Client: The target is a cytochrome c domain-containing protein from a Nitrospirota bacterium: MKKLMFGLVLMLCFSFTASADDVKNGEAIFHKKCKACHRLTDGTKVGPGLLGVTKRRSMEWLHRWLQNPKGMIKSGDPIAVALKKKYKKTMRKLKEMQTEQNRKDIIAFLKQNDSAL

The starting nanobody, numbered sequentially along its chain, is: QVQLQESGGGLVQAGGSLRLSCAASGTSVEDNKVGWYRQAPGKERELVASIIGERYINYADSVKGRFTISRDNAKNTVYLQMNSLKPEDTAVYYCAVGRLGVVRPTGGYPYWGQGTQVTVSS

This is the structural model for those sequences.
Amino acid sequence: MKKLMFGLVLMLCFSFTASADDVKNGEAIFHKKCKACHRLTDGTKVGPGLLGVTKRRSMEWLHRWLQNPKGMIKSGDPIAVALKKKYKKTMRKLKEMQTEQNRKDIIAFLKQNDSAL
Amino acid sequence: QVQLQESGGGLVQAGGSLRLSCAASGTSVEDNKVGWYRQAPGKERELVASIIGERYINYADSVKGRFTISRDNAKNTVYLQMNSLKPEDTAVYYCAVGRLGVVRPTGGYPYWGQGTQVTVSS
Repeated sequence: MKKLMFGLVLMLCFSFTASADDVKNGEAIFHKKCKACHRLTDGTKVGPGLLGVTKRRSMEWLHRWLQNPKGMIKSGDPIAVALKKKYKKTMRKLKEMQTEQNRKDIIAFLKQNDSAL
Repeated sequence: QVQLQESGGGLVQAGGSLRLSCAASGTSVEDNKVGWYRQAPGKERELVASIIGERYINYADSVKGRFTISRDNAKNTVYLQMNSLKPEDTAVYYCAVGRLGVVRPTGGYPYWGQGTQVTVSS
């Protein structure tokens, strides 16, 4: 009886903690590692502007791209190949993007940026 | 500190034209969201036009085809060209800036100008 009641409360609490992504960490990573090449508008800098990116790309695609851009180009992903062709550069494989939580955080930051649309 | 300075308002006859300017300092109009709002006496403030970046321009239905928003990045200034003006366009017009890439709530604009009066006589 006591264990069942405690477990039910914990399940409800865990459901509400699903929004654990840290937009502030995402913002910090963007400014430190991404800003040199990307605008948060649609304007090109070294690479494409990022406004609308979370509406244009699936979450799965963004995770793969952030983790290993060169690998996605090499695998023949059509979007990745087109980006390489258009911009003539390959986005670096960043240490920060090898952590799933950091990828979630930068994507959450980009989602917040896309809410300006 | 962000400052927005509107100019170009005035009295004009129906069918006439005005160009409003919003000169910004302390923020970049190229890198942020910029909107024009208006408030007529006794009415709620309403969005007239907005611009983000190169391609994201929106207009209120009531002004579409008559008003044009544009940006001069070198002058850090946003414009509202108002053609075919009608008496119902009479209002105080406000420039507003919303920053991109900051953790801030509200779908709104934290920075506002003082406003410029537009009066369209019949």

Consultant: Every structure and binding change here is a computed prediction, not a measurement.

Client: Would the binder swap R104->N, in CDR3, be worth keeping?

Consultant: Yes, predicted binding improves, and this mutant becomes the reference. R104 only grazes the target's Q112, and N104 holds no lasting contact. The binder's K33 also loses a hydrogen bond to the backbone of target A116, so the contacts don't explain the gain. Shedding positive charge may help against this lysine-rich target.

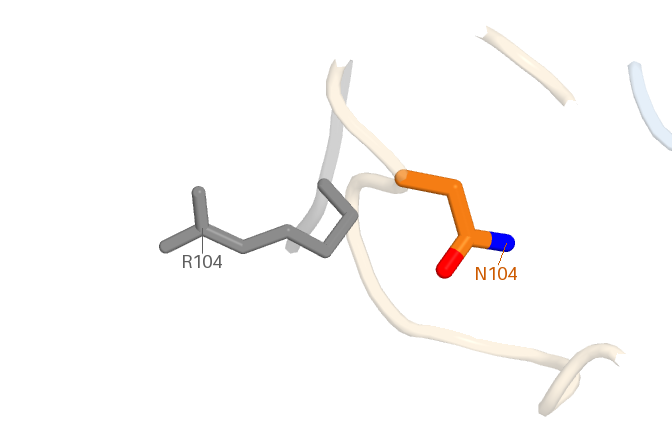
R104->N, with no target residue near enough to draw; close-ups show old side chains in gray, new ones in orange and target residues in blue. These views use one predicted model apiece and draw its polar contacts as dashes; the text goes by what most predictions agree on, which may be fewer bonds.

Client: True or false: D31->G, in CDR1, binds less tightly than the reference.

Consultant: True, predicted binding declines. D31 forms a salt bridge with the target's R39, whereas glycine just brushes T41. The binder's E30 loses its own bridge to R39, and its L100 leaves target L40 and T41. A new hydrogen bond from binder Y56 to the backbone of target L51 apparently can't compensate.

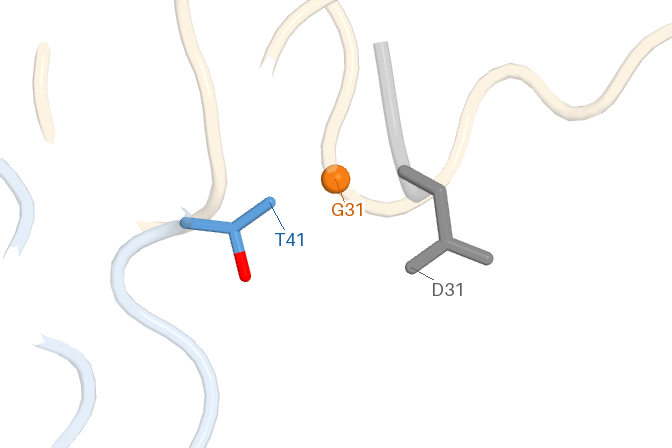
D31->G beside target T41, with the old binder laid onto the new pose.

Client: True or false: I52->N/G101->F would boost affinity.

Consultant: False; predicted affinity falls sharply, and the model can't place the binder reliably. In the reference, CDR2's I52 rests against the target's L51 and A116, and the backbone of CDR3's G101 hydrogen-bonds to target N113. Asparagine may be too polar for its site, or phenylalanine too bulky, but this mutant can't separate them.

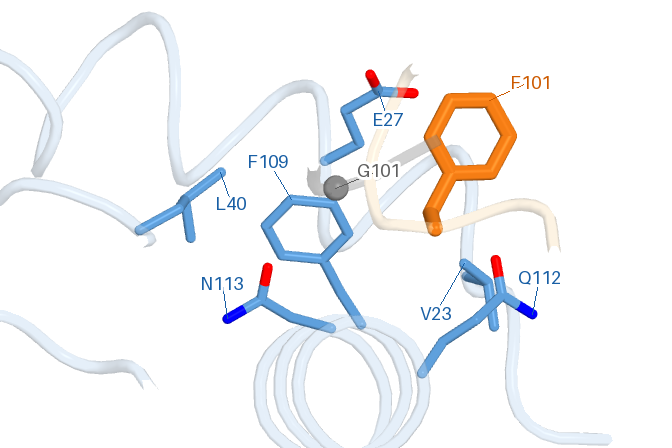
G101->F among target V23, E27, L40, F109, Q112 and N113.

Client: Is Y56->V/G98->R worth adopting?

Consultant: Yes, modelled binding improves, making this the reference. In CDR2, valine keeps tyrosine's contacts with target D42 and L51 but lets go of L117. In CDR3, G98 offered no stable contact, while arginine reaches a target helix, hydrogen-bonding to S115 and the Q112 backbone and lying against A116.

Elsewhere, binder K33 regains its bond to target A116 and G101 bonds to target H31, though binder E30 and E54 give up contacts with R39 and D42 respectively. Arginine's reach is a tempting explanation, but neither swap appears alone.

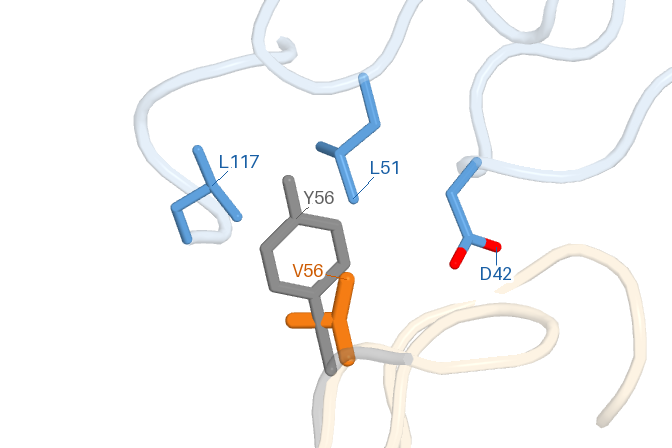
Y56->V with target D42, L51 and L117.

Client: True or false: V103->S, in CDR3, weakens binding.

Consultant: False; predicted binding is roughly equal, and the reference keeps valine. V103 sits against the target's helical V23 and K24, while serine hydrogen-bonds to E27 through both backbone and side chain. The polar contacts seem to repay the lost nonpolar ones.

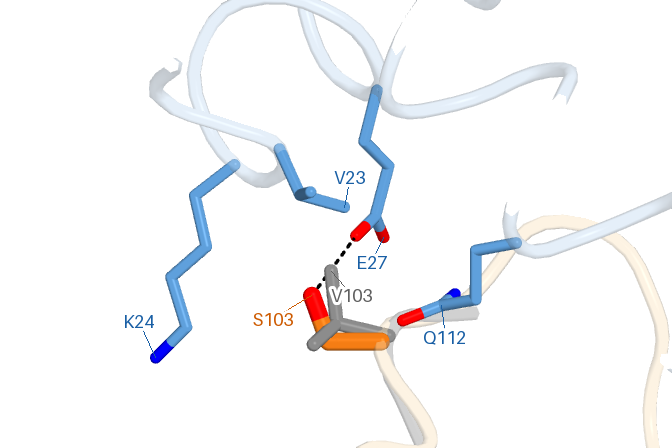
V103->S with target V23, K24, E27 and Q112.

Client: Would I52->T raise affinity?

Consultant: No, computed affinity drops steeply, and no dependable binding arrangement emerges. Threonine is branched like isoleucine, but shorter and more polar. The surface formed by target L51 and A116 probably needs the fuller hydrocarbon side chain.

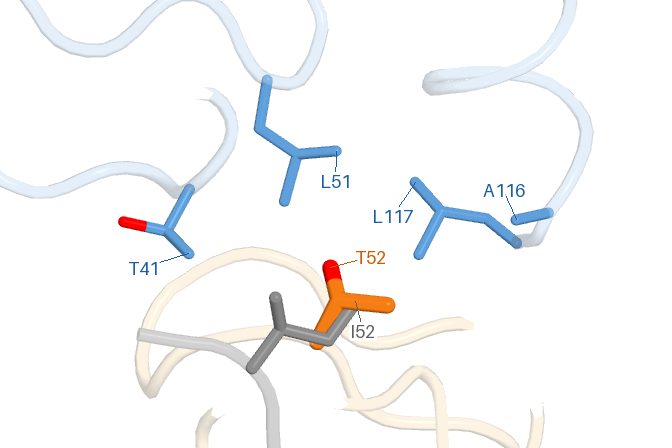
I52->T with target T41, L51, A116 and L117.

Client: Would V56->L/G101->A be one to keep?

Consultant: No, predicted binding is far worse, and the binder's position becomes uncertain. In the reference, V56 touches target D42 and L51, and G101's backbone bonds to target H31. Position 56 has already accommodated tyrosine, so I suspect that 101 has no room for even a methyl group, though leucine could also be responsible.

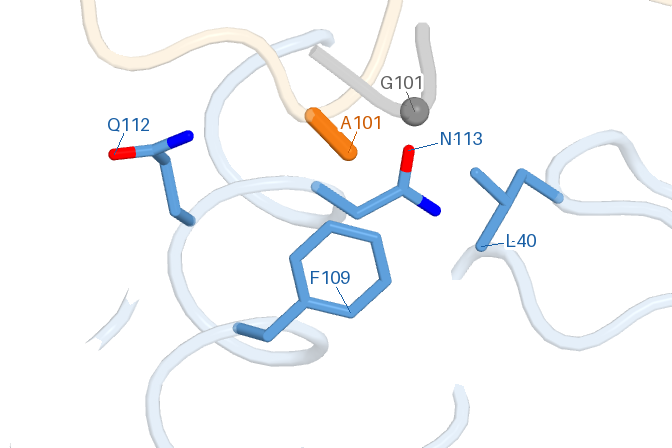
G101->A with target L40, F109, Q112 and N113.

Client: True or false: G53->T, in CDR2, loosens the binder's hold.

Consultant: True, by a wide margin in the prediction, which yields no trustworthy complex. G53 skims the target's T41 and D42, right where the backbones of binder E54 and R55 bond to D42. A branched side chain may crowd that close approach or distort the turn.

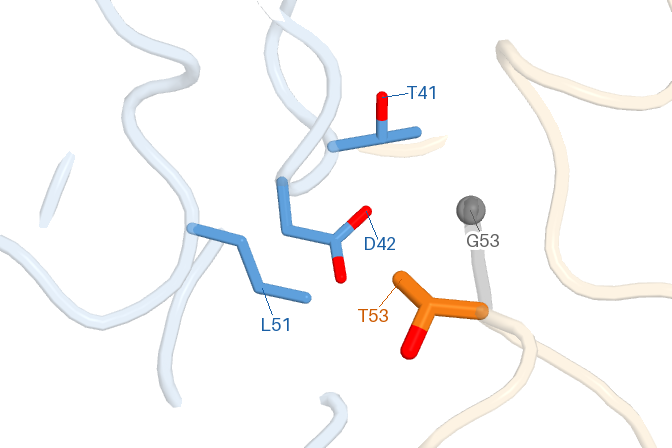
G53->T with target T41, D42 and L51.

Client: True or false: I52->F/L100->F increases affinity.

Consultant: False; expected affinity plunges, and the model finds no convincing way to seat the binder. I52 normally meets target L51 and A116, while CDR3's L100 covers L40 and T41 in a target loop. Both swaps stay hydrophobic, which suggests that size or shape is the trouble, at one site or both.

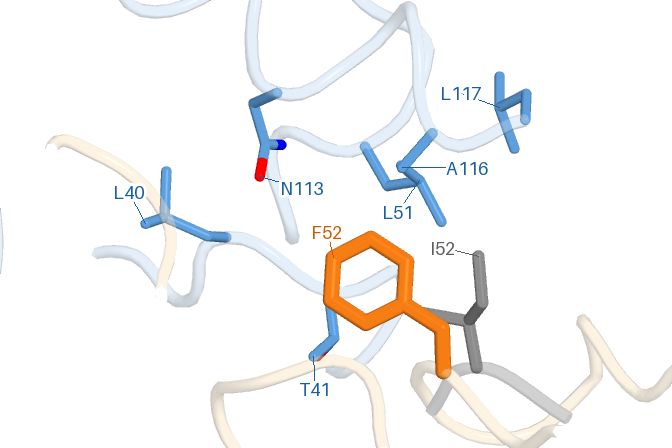
I52->F with target L40, T41, L51, N113, A116 and L117.

Client: Does R99->E, in CDR3, earn a place?

Consultant: Yes, predicted binding improves, and the swap joins the reference. Neither side chain stays in touch with the target, so direct contacts don't account for it. Reversing the charge might ease longer-range repulsion from the target, or from the binder's neighboring R98.

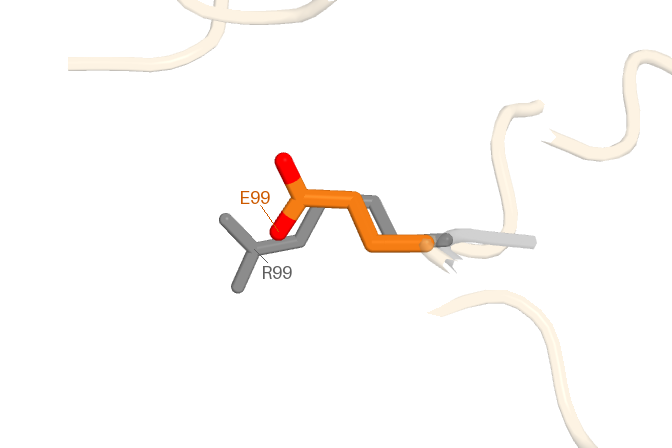
R99->E, with no target residue within drawing range.

Client: True or false: the G53->V mutant binds less tightly.

Consultant: True, much less tightly in the model. Valine presses against target T41, where glycine only grazed the loop, and binder R55 and I57 pick up target L117. But the backbone bonds from binder E54 and R55 to target D42 disappear, as does R98's bond to target Q112. Since polar threonine and nonpolar valine both fare badly, the likely issue is space or backbone geometry.

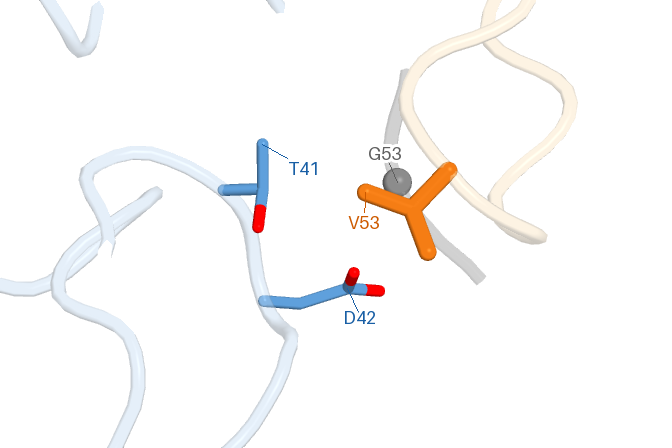
G53->V with target T41 and D42.

Client: True or false: L100->G strengthens binding.

Consultant: False; predicted binding weakens greatly. Leucine nestles against target L40 and T41, while glycine makes only glancing contact with them and N113. The binder's K33 and I52 also come away from target A116. Binder E30 gains contacts with target R39 and T41, and E99 with target H31, but these seem poor substitutes. Leucine may help seat the surrounding interface.

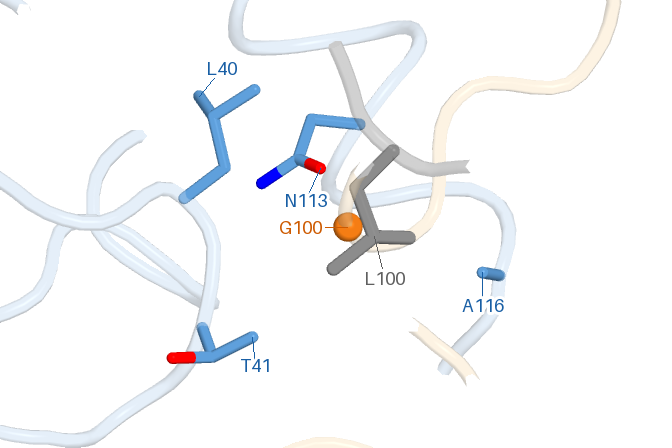
L100->G with target L40, T41, N113 and A116.

Client: Would D31->N be worth taking?

Consultant: Not especially; computed binding barely changes, so aspartate stays. The salt bridge to target R39 becomes a hydrogen bond. Given the decline with glycine, keeping a polar link to R39 seems to matter more than the charge.

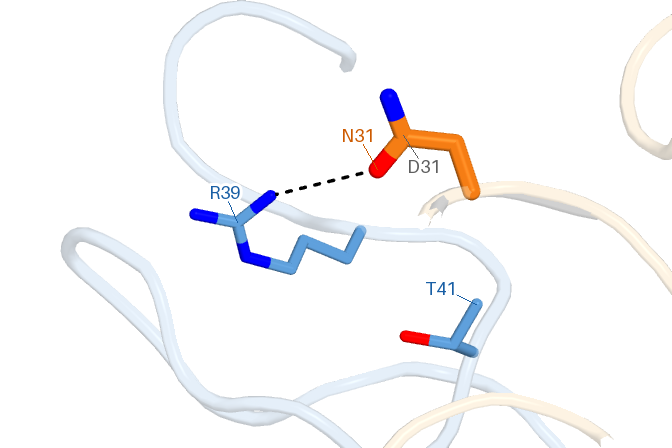
D31->N with target R39 and T41.

Client: True or false: D31->Q/L100->V binds more weakly than the reference.

Consultant: True, far more weakly by prediction. Glutamine misses target R39 and scarcely reaches T41, while the shorter valine keeps L40 but loses T41. Binder I52 also leaves T41, and R98 and V102 lose their bonds to target Q112, although G101 gains one to N113. Both swaps may contribute, and their shares can't be separated.

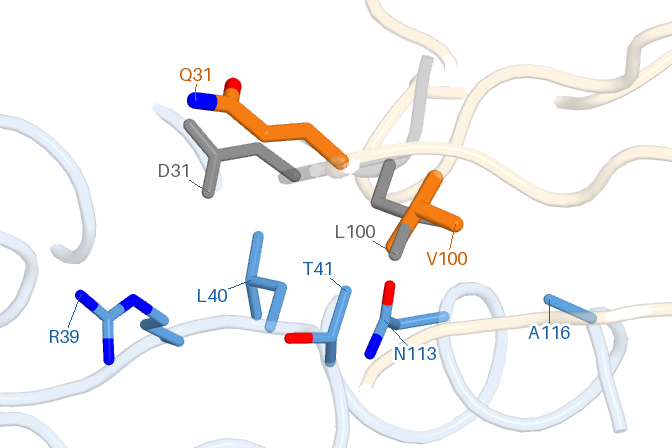
D31->Q/L100->V with target R39, L40, T41, N113 and A116.

Client: True or false: K33->I/V56->Y lifts affinity.

Consultant: False; modelled affinity is much lower. CDR1's K33 lies along target A116 and hydrogen-bonds to its backbone, which isoleucine's side chain cannot do, and I33 hardly meets that residue. Tyrosine covers target D42, L51 and L117, where the current reference's valine touches L117. Yet binder R98 loses its bonds to target Q112 and S115, and I52 loses T41. Earlier references tolerated tyrosine, so I suspect the loss of lysine, but those lacked R98 and the cause remains open.

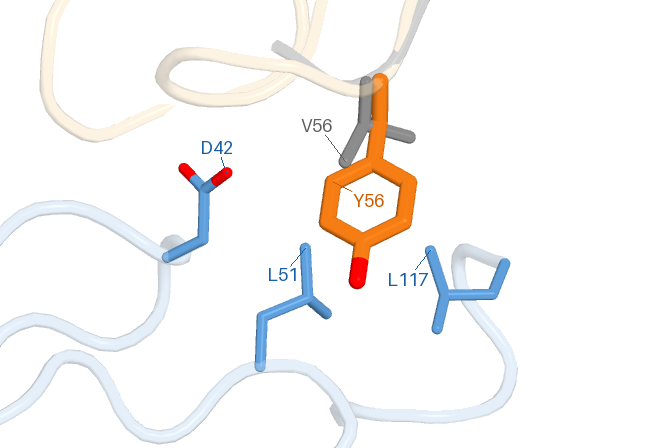
V56->Y with target D42, L51 and L117.

Client: Should the binder adopt P110->D, in CDR3?

Consultant: Yes, predicted binding improves, and the reference takes it on. Neither proline nor aspartate has a persistent target contact, and binder L100 even loses touch with target T41, so the contacts offer no explanation. Added negative charge or altered loop flexibility might be responsible.

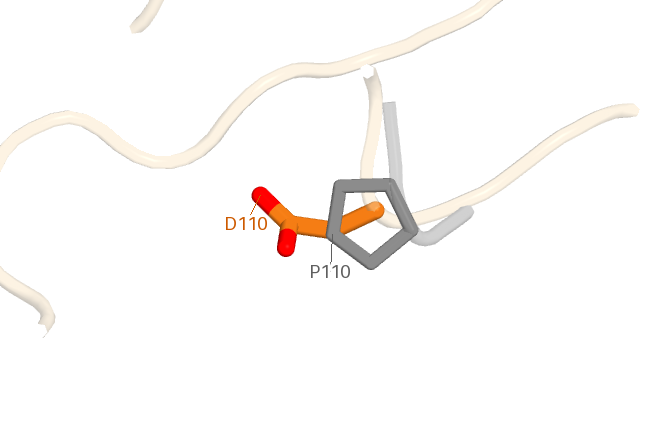
P110->D, with no target residue close enough to show.

Client: Which design comes out best overall?

Consultant: That last mutant, carrying Y56->V/G98->R/R99->E/R104->N/P110->D. It is predicted to bind far better than the start, with a confidently modelled interface. Its sequence is: QVQLQESGGGLVQAGGSLRLSCAASGTSVEDNKVGWYRQAPGKERELVASIIGERVINYADSVKGRFTISRDNAKNTVYLQMNSLKPEDTAVYYCAVRELGVVNPTGGYDYWGQGTQVTVSS

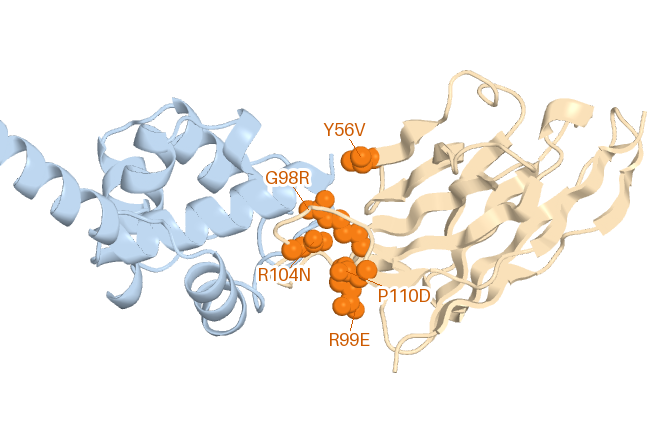
The final complex, with the target pale blue, the binder pale orange and side chains that differ from the start as orange spheres.

Client: So what does this target want from a binder?

Consultant: The predictions favor aliphatic side chains of the right size at its nonpolar spots: binder I52 against target T41, L51 and A116, and L100 against L40. V56 covers target L51 and L117, though its own benefit isn't isolated.

They favor polar partners around these. Aspartate or asparagine at binder 31 engages target R39, while the long K33 and R98 reach the helix bearing Q112, S115 and A116. Binder 103 accepts valine or serine beside target V23, K24 and E27.

Backbone bonds matter too: binder E54 and R55 hold target D42, G101 holds H31, and V102 and N104 hold Q112 in the final model. Glycine is favored at 53 and probably at 101, although 101 only changes alongside other swaps. At CDR3 positions 99, 104 and 110, where the side chains have little direct contact, swaps toward more negative charge all help, though charge as the cause is an inference.

The predictions argue against branched side chains at 53, a smaller polar one at 52, and stripping 31 or 100 down to glycine. Aromatics at 52 and 100 together also fare badly, and a new contact is a poor bargain when it displaces the bonds to target D42 or Q112.